Target, a toprim domain-containing protein from Erysipelotrichales: MKNNNSRTLHVFESTIDLLSYLTLEKRKDSIFHRDNYLSIDGATLIGKSITNSTLPVALDHFLNKNDIRTIKLHLDNDRAGKDTTKIIYHHLHEQYEIQDCSPKKYKDVNEQLVKTDVKNHQIRIQ
Starting binder, a nanobody: QVQLVETGGGLVQPGGSLKLSCAASGSISGFRTVGWYRQAPGKQRELVATMRRRRPPYSEDSVKGRFTISRDNAKNTVYLQMNSLKPEDTAVYYCNAWTARGGTLDYWGQGTQVTVSS

Here is the predicted structure of the unmutated complex.
């Protein structure tokens, strides 16, 4: 998802996490998608060394075609998500402002949405 | 505080060439990105070309092969070589330099007019 009026890119591990994030943001602000949003469709562990790692292809392609300055990473709160965050930082921190926005209390953004919906549904049943 | 001043705009016939210069009042060697944008009347500002650290120069598809961005850090100057100019390239061209520290150091020039007309 692109917005040419924004230089901020939000990066997610999956399309489900991306859509969950947009649902959560719509609850705060009913108007629109304000930034750019990308799913990289997976995560990578750091193998022997971070210098042997490569930037996710979808992210590299998006950055080559769009004027991005700030990258907000919403990767999973697990080892693979944290390693992917480190890989992205290693390759891009000299070119972009990078913020780690991974979920703190939940494994991923979709779990955050689902647990919020379960609470709301239980309230309505009462 | 860095000031950017664009020069080299003007009136040119289709197929002609211009070289835009963007002089900075301070060092640009520390900027993560330098670039050129343009805005035609009644349109949104659009990216033309950028140079980022450790990446090849980028140009938008509409100008690829015709426009080349470069920079000279010793002279604190960014250039845009524009070849094979077309009427649709008519716009005000803006120089931009940016560093991500805190997201607050985003510098723009005042622009230079490029008009491509027979």
């Amino acid at each position: 998802m692109k917005n040419n009026n924004s230089r901020t890119l939000h990066v997610f591990e999956s399309t489900i996490d991306l859509l969950s994030y947009l649902t959560l943001e719509k609850r705060k602000d009913s108007i629109f998608h304000r930034d750019n949003y990308l799913s990289i469709d997976g995560a990578t562990l750091i193998g022997k060394s971070i210098t042997n790692s490569t930037l996710p292809v979808a992210l590299d392609h998006f950055l080559n075609k769009n004027d991005i300055r700030t990258i907000k990473l919403h990767l999973d709160n697990d080892r693979a998500g944290k390693d992917t965050t480190k890989i992205i930082y290693h390759h891009l921190h000299e070119q972009y402002e990078i913020q780690d926005c991974s979920p703190k209390k939940y494994k991923d953004v979709n779990e955050q949405l689902v647990k919020t919906d379960v609470k709301n549904h239980q309230i309505r049943i009462q | 505080q860095v000031q950017l001043v664009e020069t080299g705009g003007g009136l040119v016939q289709p197929g002609g060439s211009l070289k835009l210069s963007c002089a900075a009042s301070g060092s640009i060697s520390g900027f993560r990105t330098v670039g050129w944008y343009r805005q035609a009347p009644g349109k949104q500002r659009e990216l033309v070309a950028t140079m980022r650290r450790r990446r090849p120069p980028y140009s938008e598809d509409s100008v690829k092969g015709r426009f080349t961005i470069s920079r000279d850090n010793a002279k604190n100057t960014v250039y845009l070589q524009m070849n094979s100019l077309k009427p649709e390239d008519t716009a005000v061209y803006y120089c931009n330099a940016w560093t991500a520290r805190g997201g607050t150091l985003d510098y723009w020039g005042q622009g230079t007019q490029v008009t491509v007309s027979s």

The site to study is a patch on the target built from helix residues D60, L63, N64, K65 and L92, strand residues T70 and E97, and loop residues N5, R7, L55, N66, D67, I68, R69, E94, Q95 and Y96. It mixes acids (D60, D67, E94, E97), bases (R7, K65, R69) and a few greasy or aromatic side chains. Everything here, structures and outcomes alike, is computed; nothing has been measured. Binder residues are numbered sequentially along the chain. The starting design has no trustworthy placement on the target, so its contacts can't be read. Each candidate below changes the best design so far, and you can guess before reading on.

The first candidate makes two swaps in the binder's CDR2, R52D and R55N. One arginine becomes an acid, the other a neutral polar residue. How does it fare?

Prediction: the pair is predicted to impair binding, and the start remains the best design so far. Neither version is placed reliably, so no contacts explain the drop, and the pair alone can't say which swap matters.

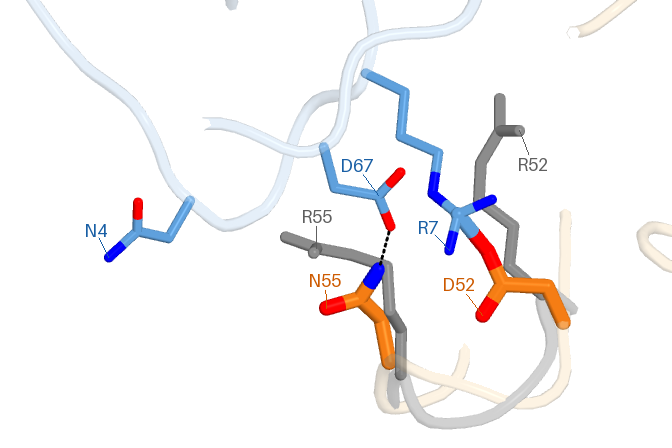
Close-up of R52D and R55N, with the old side chains gray, the new ones orange and target residues N4, R7 and D67 blue. Throughout, dashed lines are the polar contacts of just the one model drawn; the text goes by what most predictions agree on, which may be fewer bonds.

Now move to CDR3, where A100K trades a tiny side chain for a long, positively charged one. Does position 100 accept it?

Prediction: A100K scores below the best design so far and is dropped. Again neither placement is dependable, so the contacts offer no reason.

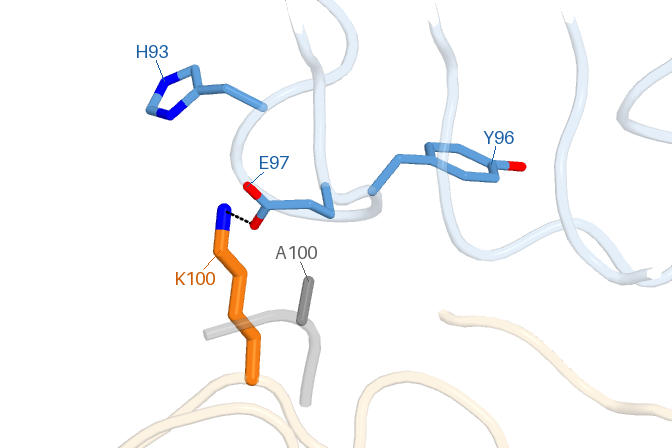
Close-up of A100K, with target residues H93, Y96 and E97.

The next candidate carries R55N by itself, with R52 left as arginine. What does this single CDR2 swap do?

Prediction: R55N is predicted to be deleterious, and the start still stands. So this swap is enough to lower the score without R52D, though without a reliable pose the contacts can't show why.

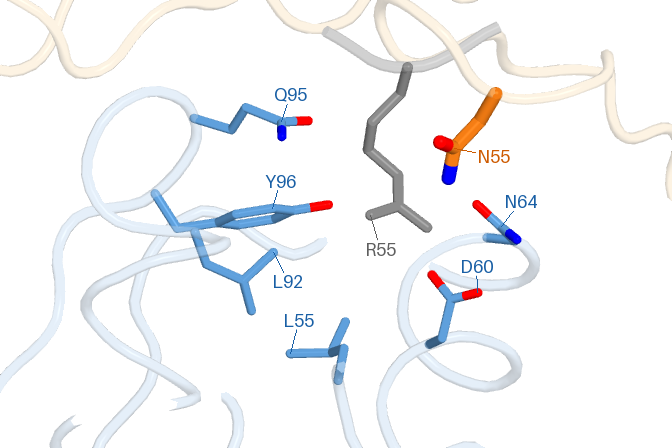
Close-up of R55N, with target residues L55, D60, N64, L92, Q95 and Y96.

Staying in CDR2, Y58L replaces a large aromatic ring with a smaller, purely greasy side chain. Better, worse or the same?

Prediction: Y58L is predicted to improve binding and becomes the best design so far. The binder now has a confident placement, with L58 resting against the target's K65, N66 and D67. A compact hydrophobic side chain may suit this spot better than tyrosine, but the start's contacts are unknown, so that is only an inference.

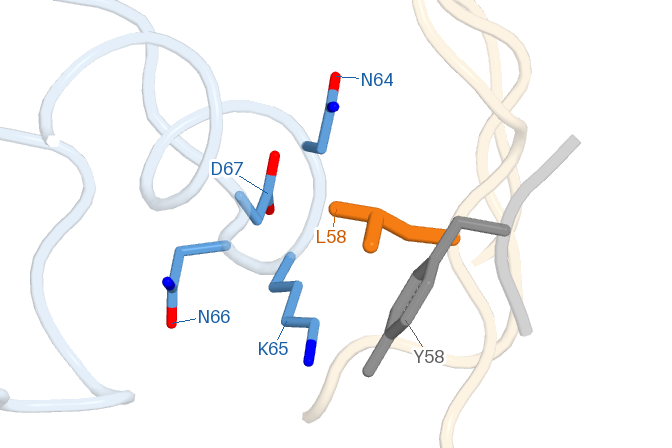
Close-up of Y58L, the old binder laid onto the new pose, with target residues N64, K65, N66 and D67.

The next candidate pairs L58K in CDR2 with N96F in CDR3. One swap brings in a positive charge, the other an aromatic ring. What would you expect?

Prediction: predicted binding is greatly reduced, and the candidate is set aside. Before the swaps, L58 packs against K65, N66 and D67, and N96 hydrogen-bonds to R69; afterwards no reliable contacts remain. Lysine near the target's K65 may be unwelcome, but the two swaps can't be separated here.

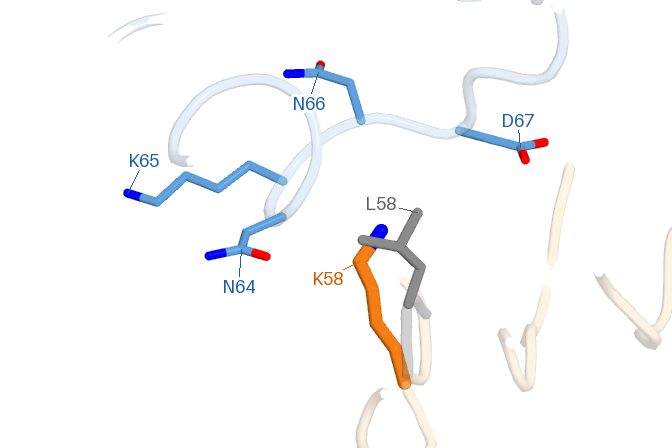
Close-up of L58K, the variant laid onto the earlier design's pose, with target residues N64, K65, N66 and D67.

What if position 58 changes alone, to something small and polar? This candidate is L58S.

Prediction: L58S scores far below the best design so far, which is kept. The packing against K65, N66 and D67 disappears along with the confident pose. Serine is probably too small and too polar to replace leucine's greasy contact.

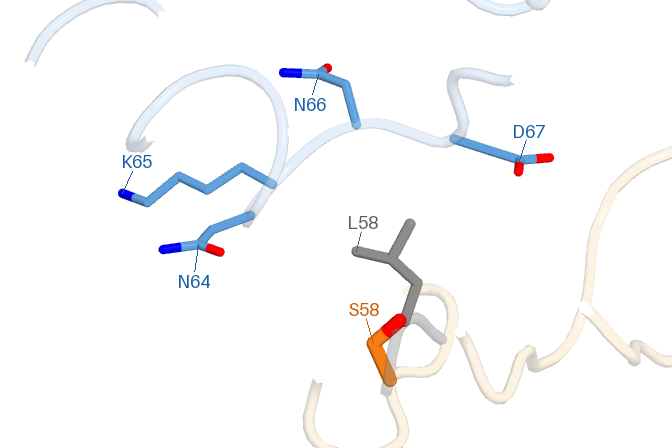
Close-up of L58S, the variant laid onto the earlier design's pose, with target residues N64, K65, N66 and D67.

In CDR3, W98H exchanges a big aromatic side chain for a smaller, more polar one that is also aromatic. How much does the difference count?

Prediction: W98H is predicted to be neutral, so the best design so far stays as it is. Both W98 and H98 pack against the target's R69. The binder's R32 also gains contact with Y96, and T33 with R69. An aromatic ring of either size may be enough here.

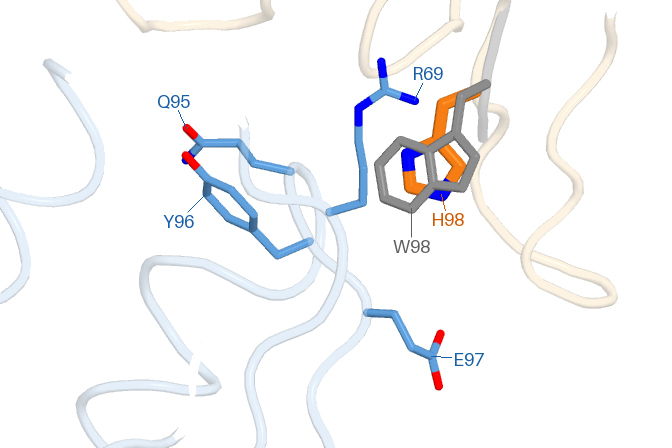
Close-up of W98H, with target residues R69, Q95, Y96 and E97.

CDR1 comes next: R32K keeps the positive charge but changes the group that carries it. Does that matter?

Prediction: predicted binding is essentially unchanged, and R32 is retained. The arginine side chain hydrogen-bonds to the backbone of E94, while lysine only grazes that residue. Elsewhere, the binder's Q44 gains packing on N5 and its Y37 loses a hydrogen bond to R7. The interface seems able to absorb the exchange.

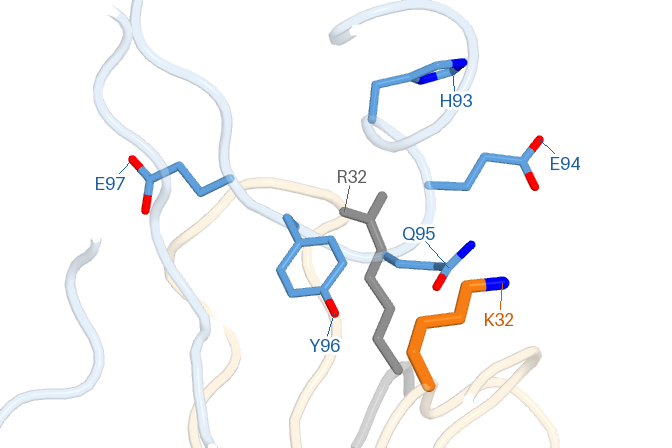
Close-up of R32K, with target residues H93, E94, Q95, Y96 and E97.

Two CDR2 swaps now arrive together. R52G removes a whole side chain, and L58M trades one hydrophobic residue for a more flexible one. What becomes of the design?

Prediction: the pair is predicted to be strongly deleterious and isn't carried forward. R52 had hydrogen-bonded to the backbone of L63, N64 and N66, and L58 had packed on K65, N66 and D67. Both sets of contacts go when the confident pose does. Glycine can't supply arginine's side-chain bonds, but methionine's share of the loss is unknown.

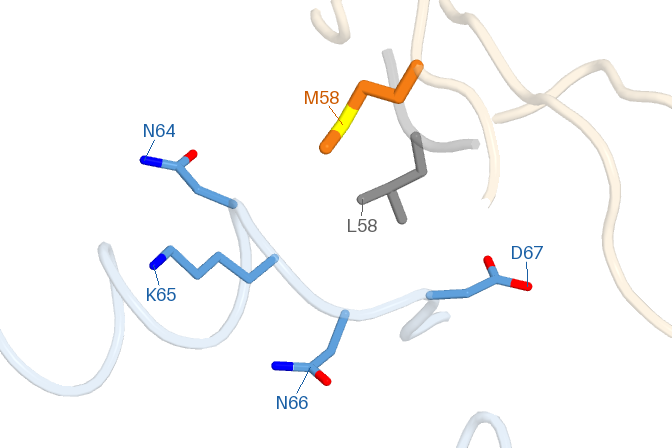
Close-up of L58M, the variant laid onto the earlier design's pose, with target residues N64, K65, N66 and D67.

Back in CDR3, D106L turns an acidic residue into a greasy one. How does the target respond?

Prediction: D106L is predicted to impair binding severely, so D106 stays. The aspartate forms a salt bridge with the target's R69. Leucine has no charge with which to do that, a likely reason that the reliable placement is lost.

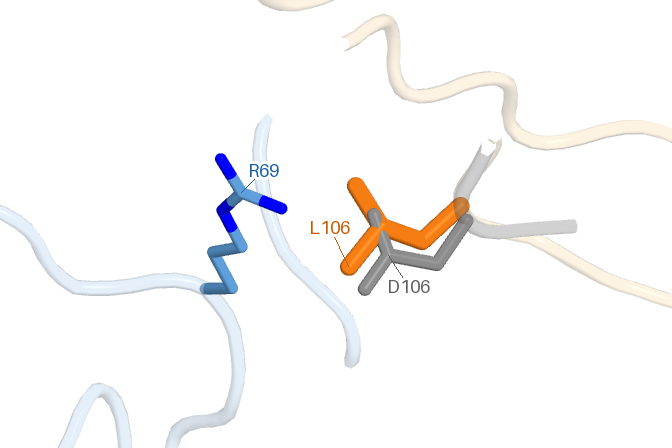
Close-up of D106L, the variant laid onto the earlier design's pose, with target residue R69.

N96S, also in CDR3, shortens a polar side chain but keeps it polar. Is asparagine needed?

Prediction: N96S scores level with the best design so far, which is left unchanged. N96 hydrogen-bonds to R69, whereas S96 scarcely reaches it. Meanwhile W98 gains packing on Q95, which may offset the loss.

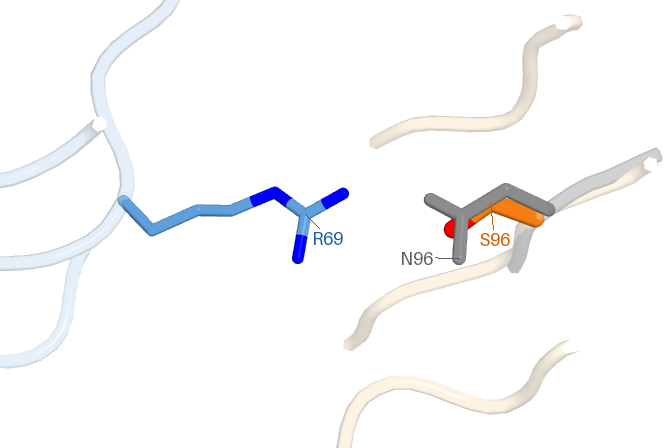
Close-up of N96S, with target residue R69.

This candidate brings back R32K in CDR1 and joins it to W98R in CDR3, which puts a positive charge in place of an aromatic ring. What do the two do together?

Prediction: predicted binding is far worse, and the candidate is discarded. R32's hydrogen bond to the backbone of E94 and W98's packing on R69 both vanish with the pose. Since R32K alone is neutral, suspicion falls on W98R, which sets arginine near the target's own R69, but the combination could also be to blame.

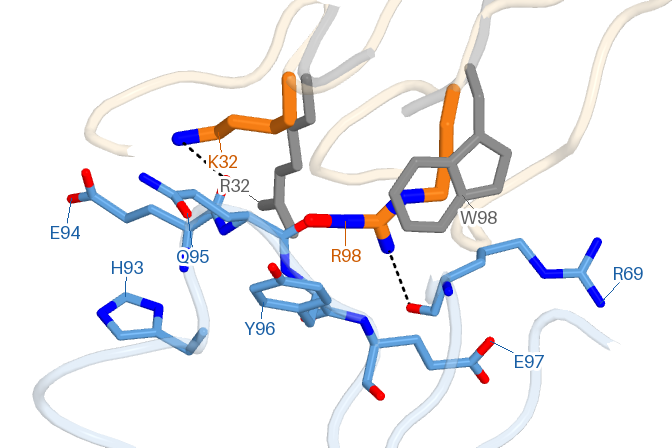
Close-up of W98R and R32K, with target residues R69, H93, E94, Q95, Y96 and E97.

Position 52 in CDR2 now changes by itself. R52F swaps a charged side chain for an aromatic one. Can bulk stand in for charge?

Prediction: R52F scores below the best design so far, and arginine is kept. R52 hydrogen-bonds to the backbone of L63, N64 and N66. Phenylalanine's side chain can't form such bonds, which probably contributes to the loss of a confident pose.

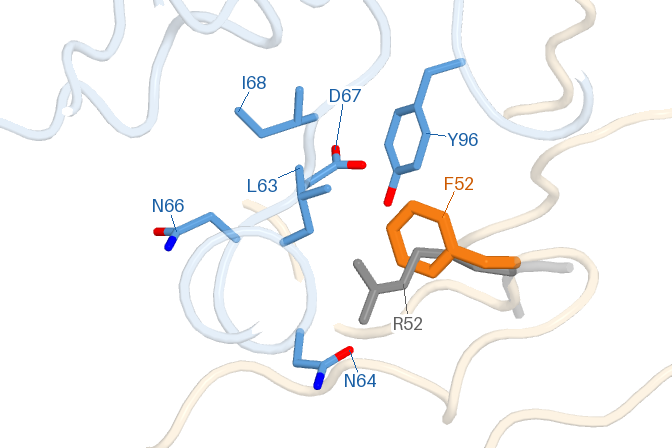
Close-up of R52F, with target residues L63, N64, N66, D67, I68 and Y96.

Return to position 100 in CDR3, this time with A100I, a larger and still greasy side chain. Where does it rank?

Prediction: A100I is predicted to be beneficial and becomes the best design so far. A100 hardly meets Y96 and E97, but I100 packs on both. T33 also gains packing on R69 and Q44 on N5, while Y37 loses its hydrogen bond to R7. The extra hydrophobic surface is a plausible reason for the gain.

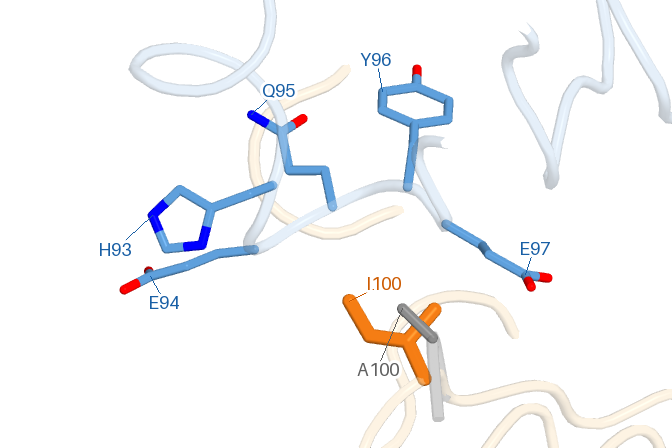
Close-up of A100I, with target residues H93, E94, Q95, Y96 and E97.

The next candidate combines R52N in CDR2 with N96Q in CDR3. One swap shortens a charged side chain to a neutral one, and the other lengthens an amide. Does the design hold?

Prediction: predicted binding is sharply reduced, and neither swap is adopted. R52 had bonded to the backbone of L63, N64 and N66, and N96 to R7 and R69. None of these contacts can be relied on afterwards. Losing arginine's reach and charge may matter, but the pair leaves the blame undivided.

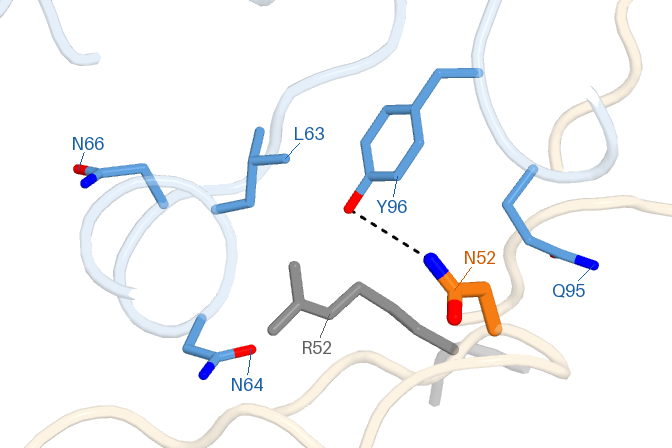
Close-up of R52N, with target residues L63, N64, N66, Q95 and Y96.

Here R55S in CDR2 comes with D106G in CDR3, so one basic and one acidic side chain are cut back. What follows?

Prediction: the candidate is predicted to bind far less well, and the best design so far is unchanged. R55 had a salt bridge and a backbone hydrogen bond with D60, packing on L63, and hydrogen bonds to N64 and Y96. D106 had salt bridges with R7 and R69. Neither replacement carries a charge, a likely factor, though the two losses aren't separated.

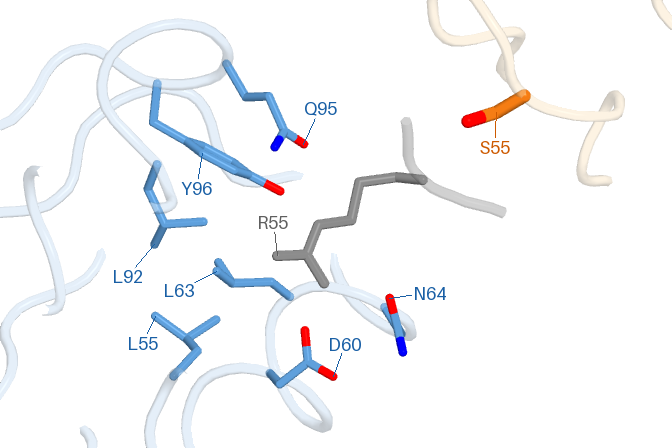
Close-up of R55S, the variant laid onto the earlier design's pose, with target residues L55, D60, N64, L63, L92, Q95 and Y96.

T33G in CDR1 removes a side chain, while T104V in CDR3 replaces a polar one with a greasy one of similar size. How does this pair rank?

Prediction: the pair scores above the best design so far and takes its place. T33's packing on R69 is gone, and G33 has no steady contact. T104's hydrogen bond to E97 gives way to V104 packing on R69 and E97. R32 gains packing on Q95 and L47 on D67, while D106 loses its salt bridge with R7. V104's new packing may help, but the credit can't be divided.

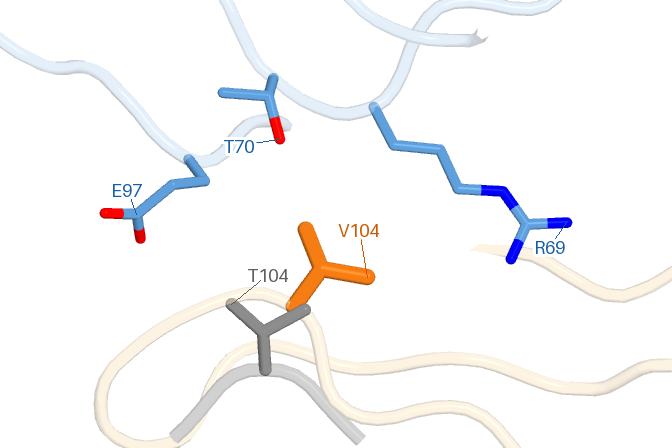
Close-up of T104V, with target residues R69, T70 and E97.

In CDR2, R54Y gives up a positive charge for an aromatic ring. Is the charge needed?

Prediction: predicted binding is about the same, so R54 remains. R54 has a salt bridge with E94 and packs on Q95; Y54 keeps only the packing, and R32 loses its own packing on Q95. The ring may make up for the lost charge, but the contacts don't settle it.

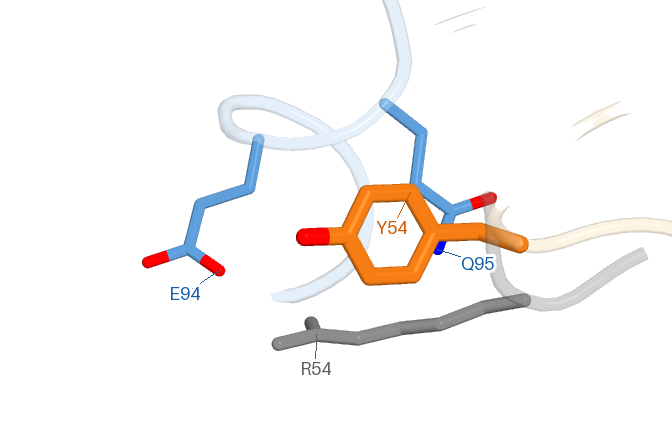
Close-up of R54Y, with target residues E94 and Q95.

The overall best design therefore carries Y58L, A100I, T33G and T104V, and is predicted to bind far better than the start: QVQLVETGGGLVQPGGSLKLSCAASGSISGFRGVGWYRQAPGKQRELVATMRRRRPPLSEDSVKGRFTISRDNAKNTVYLQMNSLKPEDTAVYYCNAWTIRGGVLDYWGQGTQVTVSS

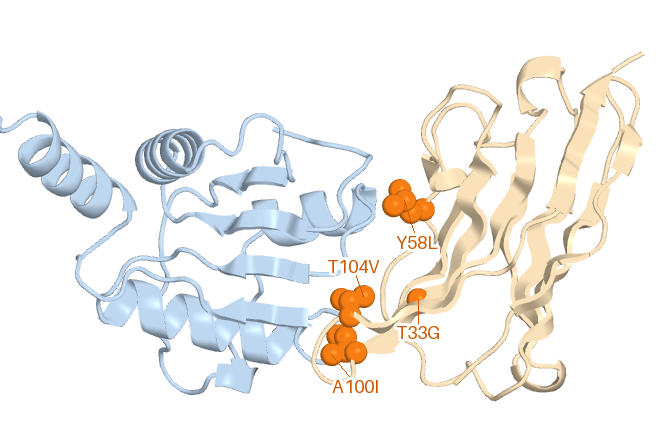
The whole final complex, with the target pale blue, the binder pale orange and the side chains that differ from the start shown as orange spheres.

What does this target want from a binder? The predictions favor a compact greasy residue at 58, against K65, N66 and D67: leucine beats tyrosine, and serine alone fails badly. Lysine and methionine fail there too, but only alongside other swaps. They also favor isoleucine at 100, against Y96 and E97; lysine ranked below alanine there, though in the poorly placed start.

Charge matters as well. Keep an acid at 106 to pair with R69, since leucine alone is very damaging. Keep arginine at 52 for the backbone of L63, N64 and N66, since phenylalanine alone is worse. Arginine at 55, which meets D60, also looks worth keeping, though its only solo test was in the start.

Other positions are more forgiving. Lysine at 32, serine at 96, histidine at 98 and tyrosine at 54 each come out neutral when tried alone. Arginine at 98 is best avoided, with the caution that it was tested only with R32K. Glycine at 33 and valine at 104 are favored as a pair, and their separate effects remain unknown.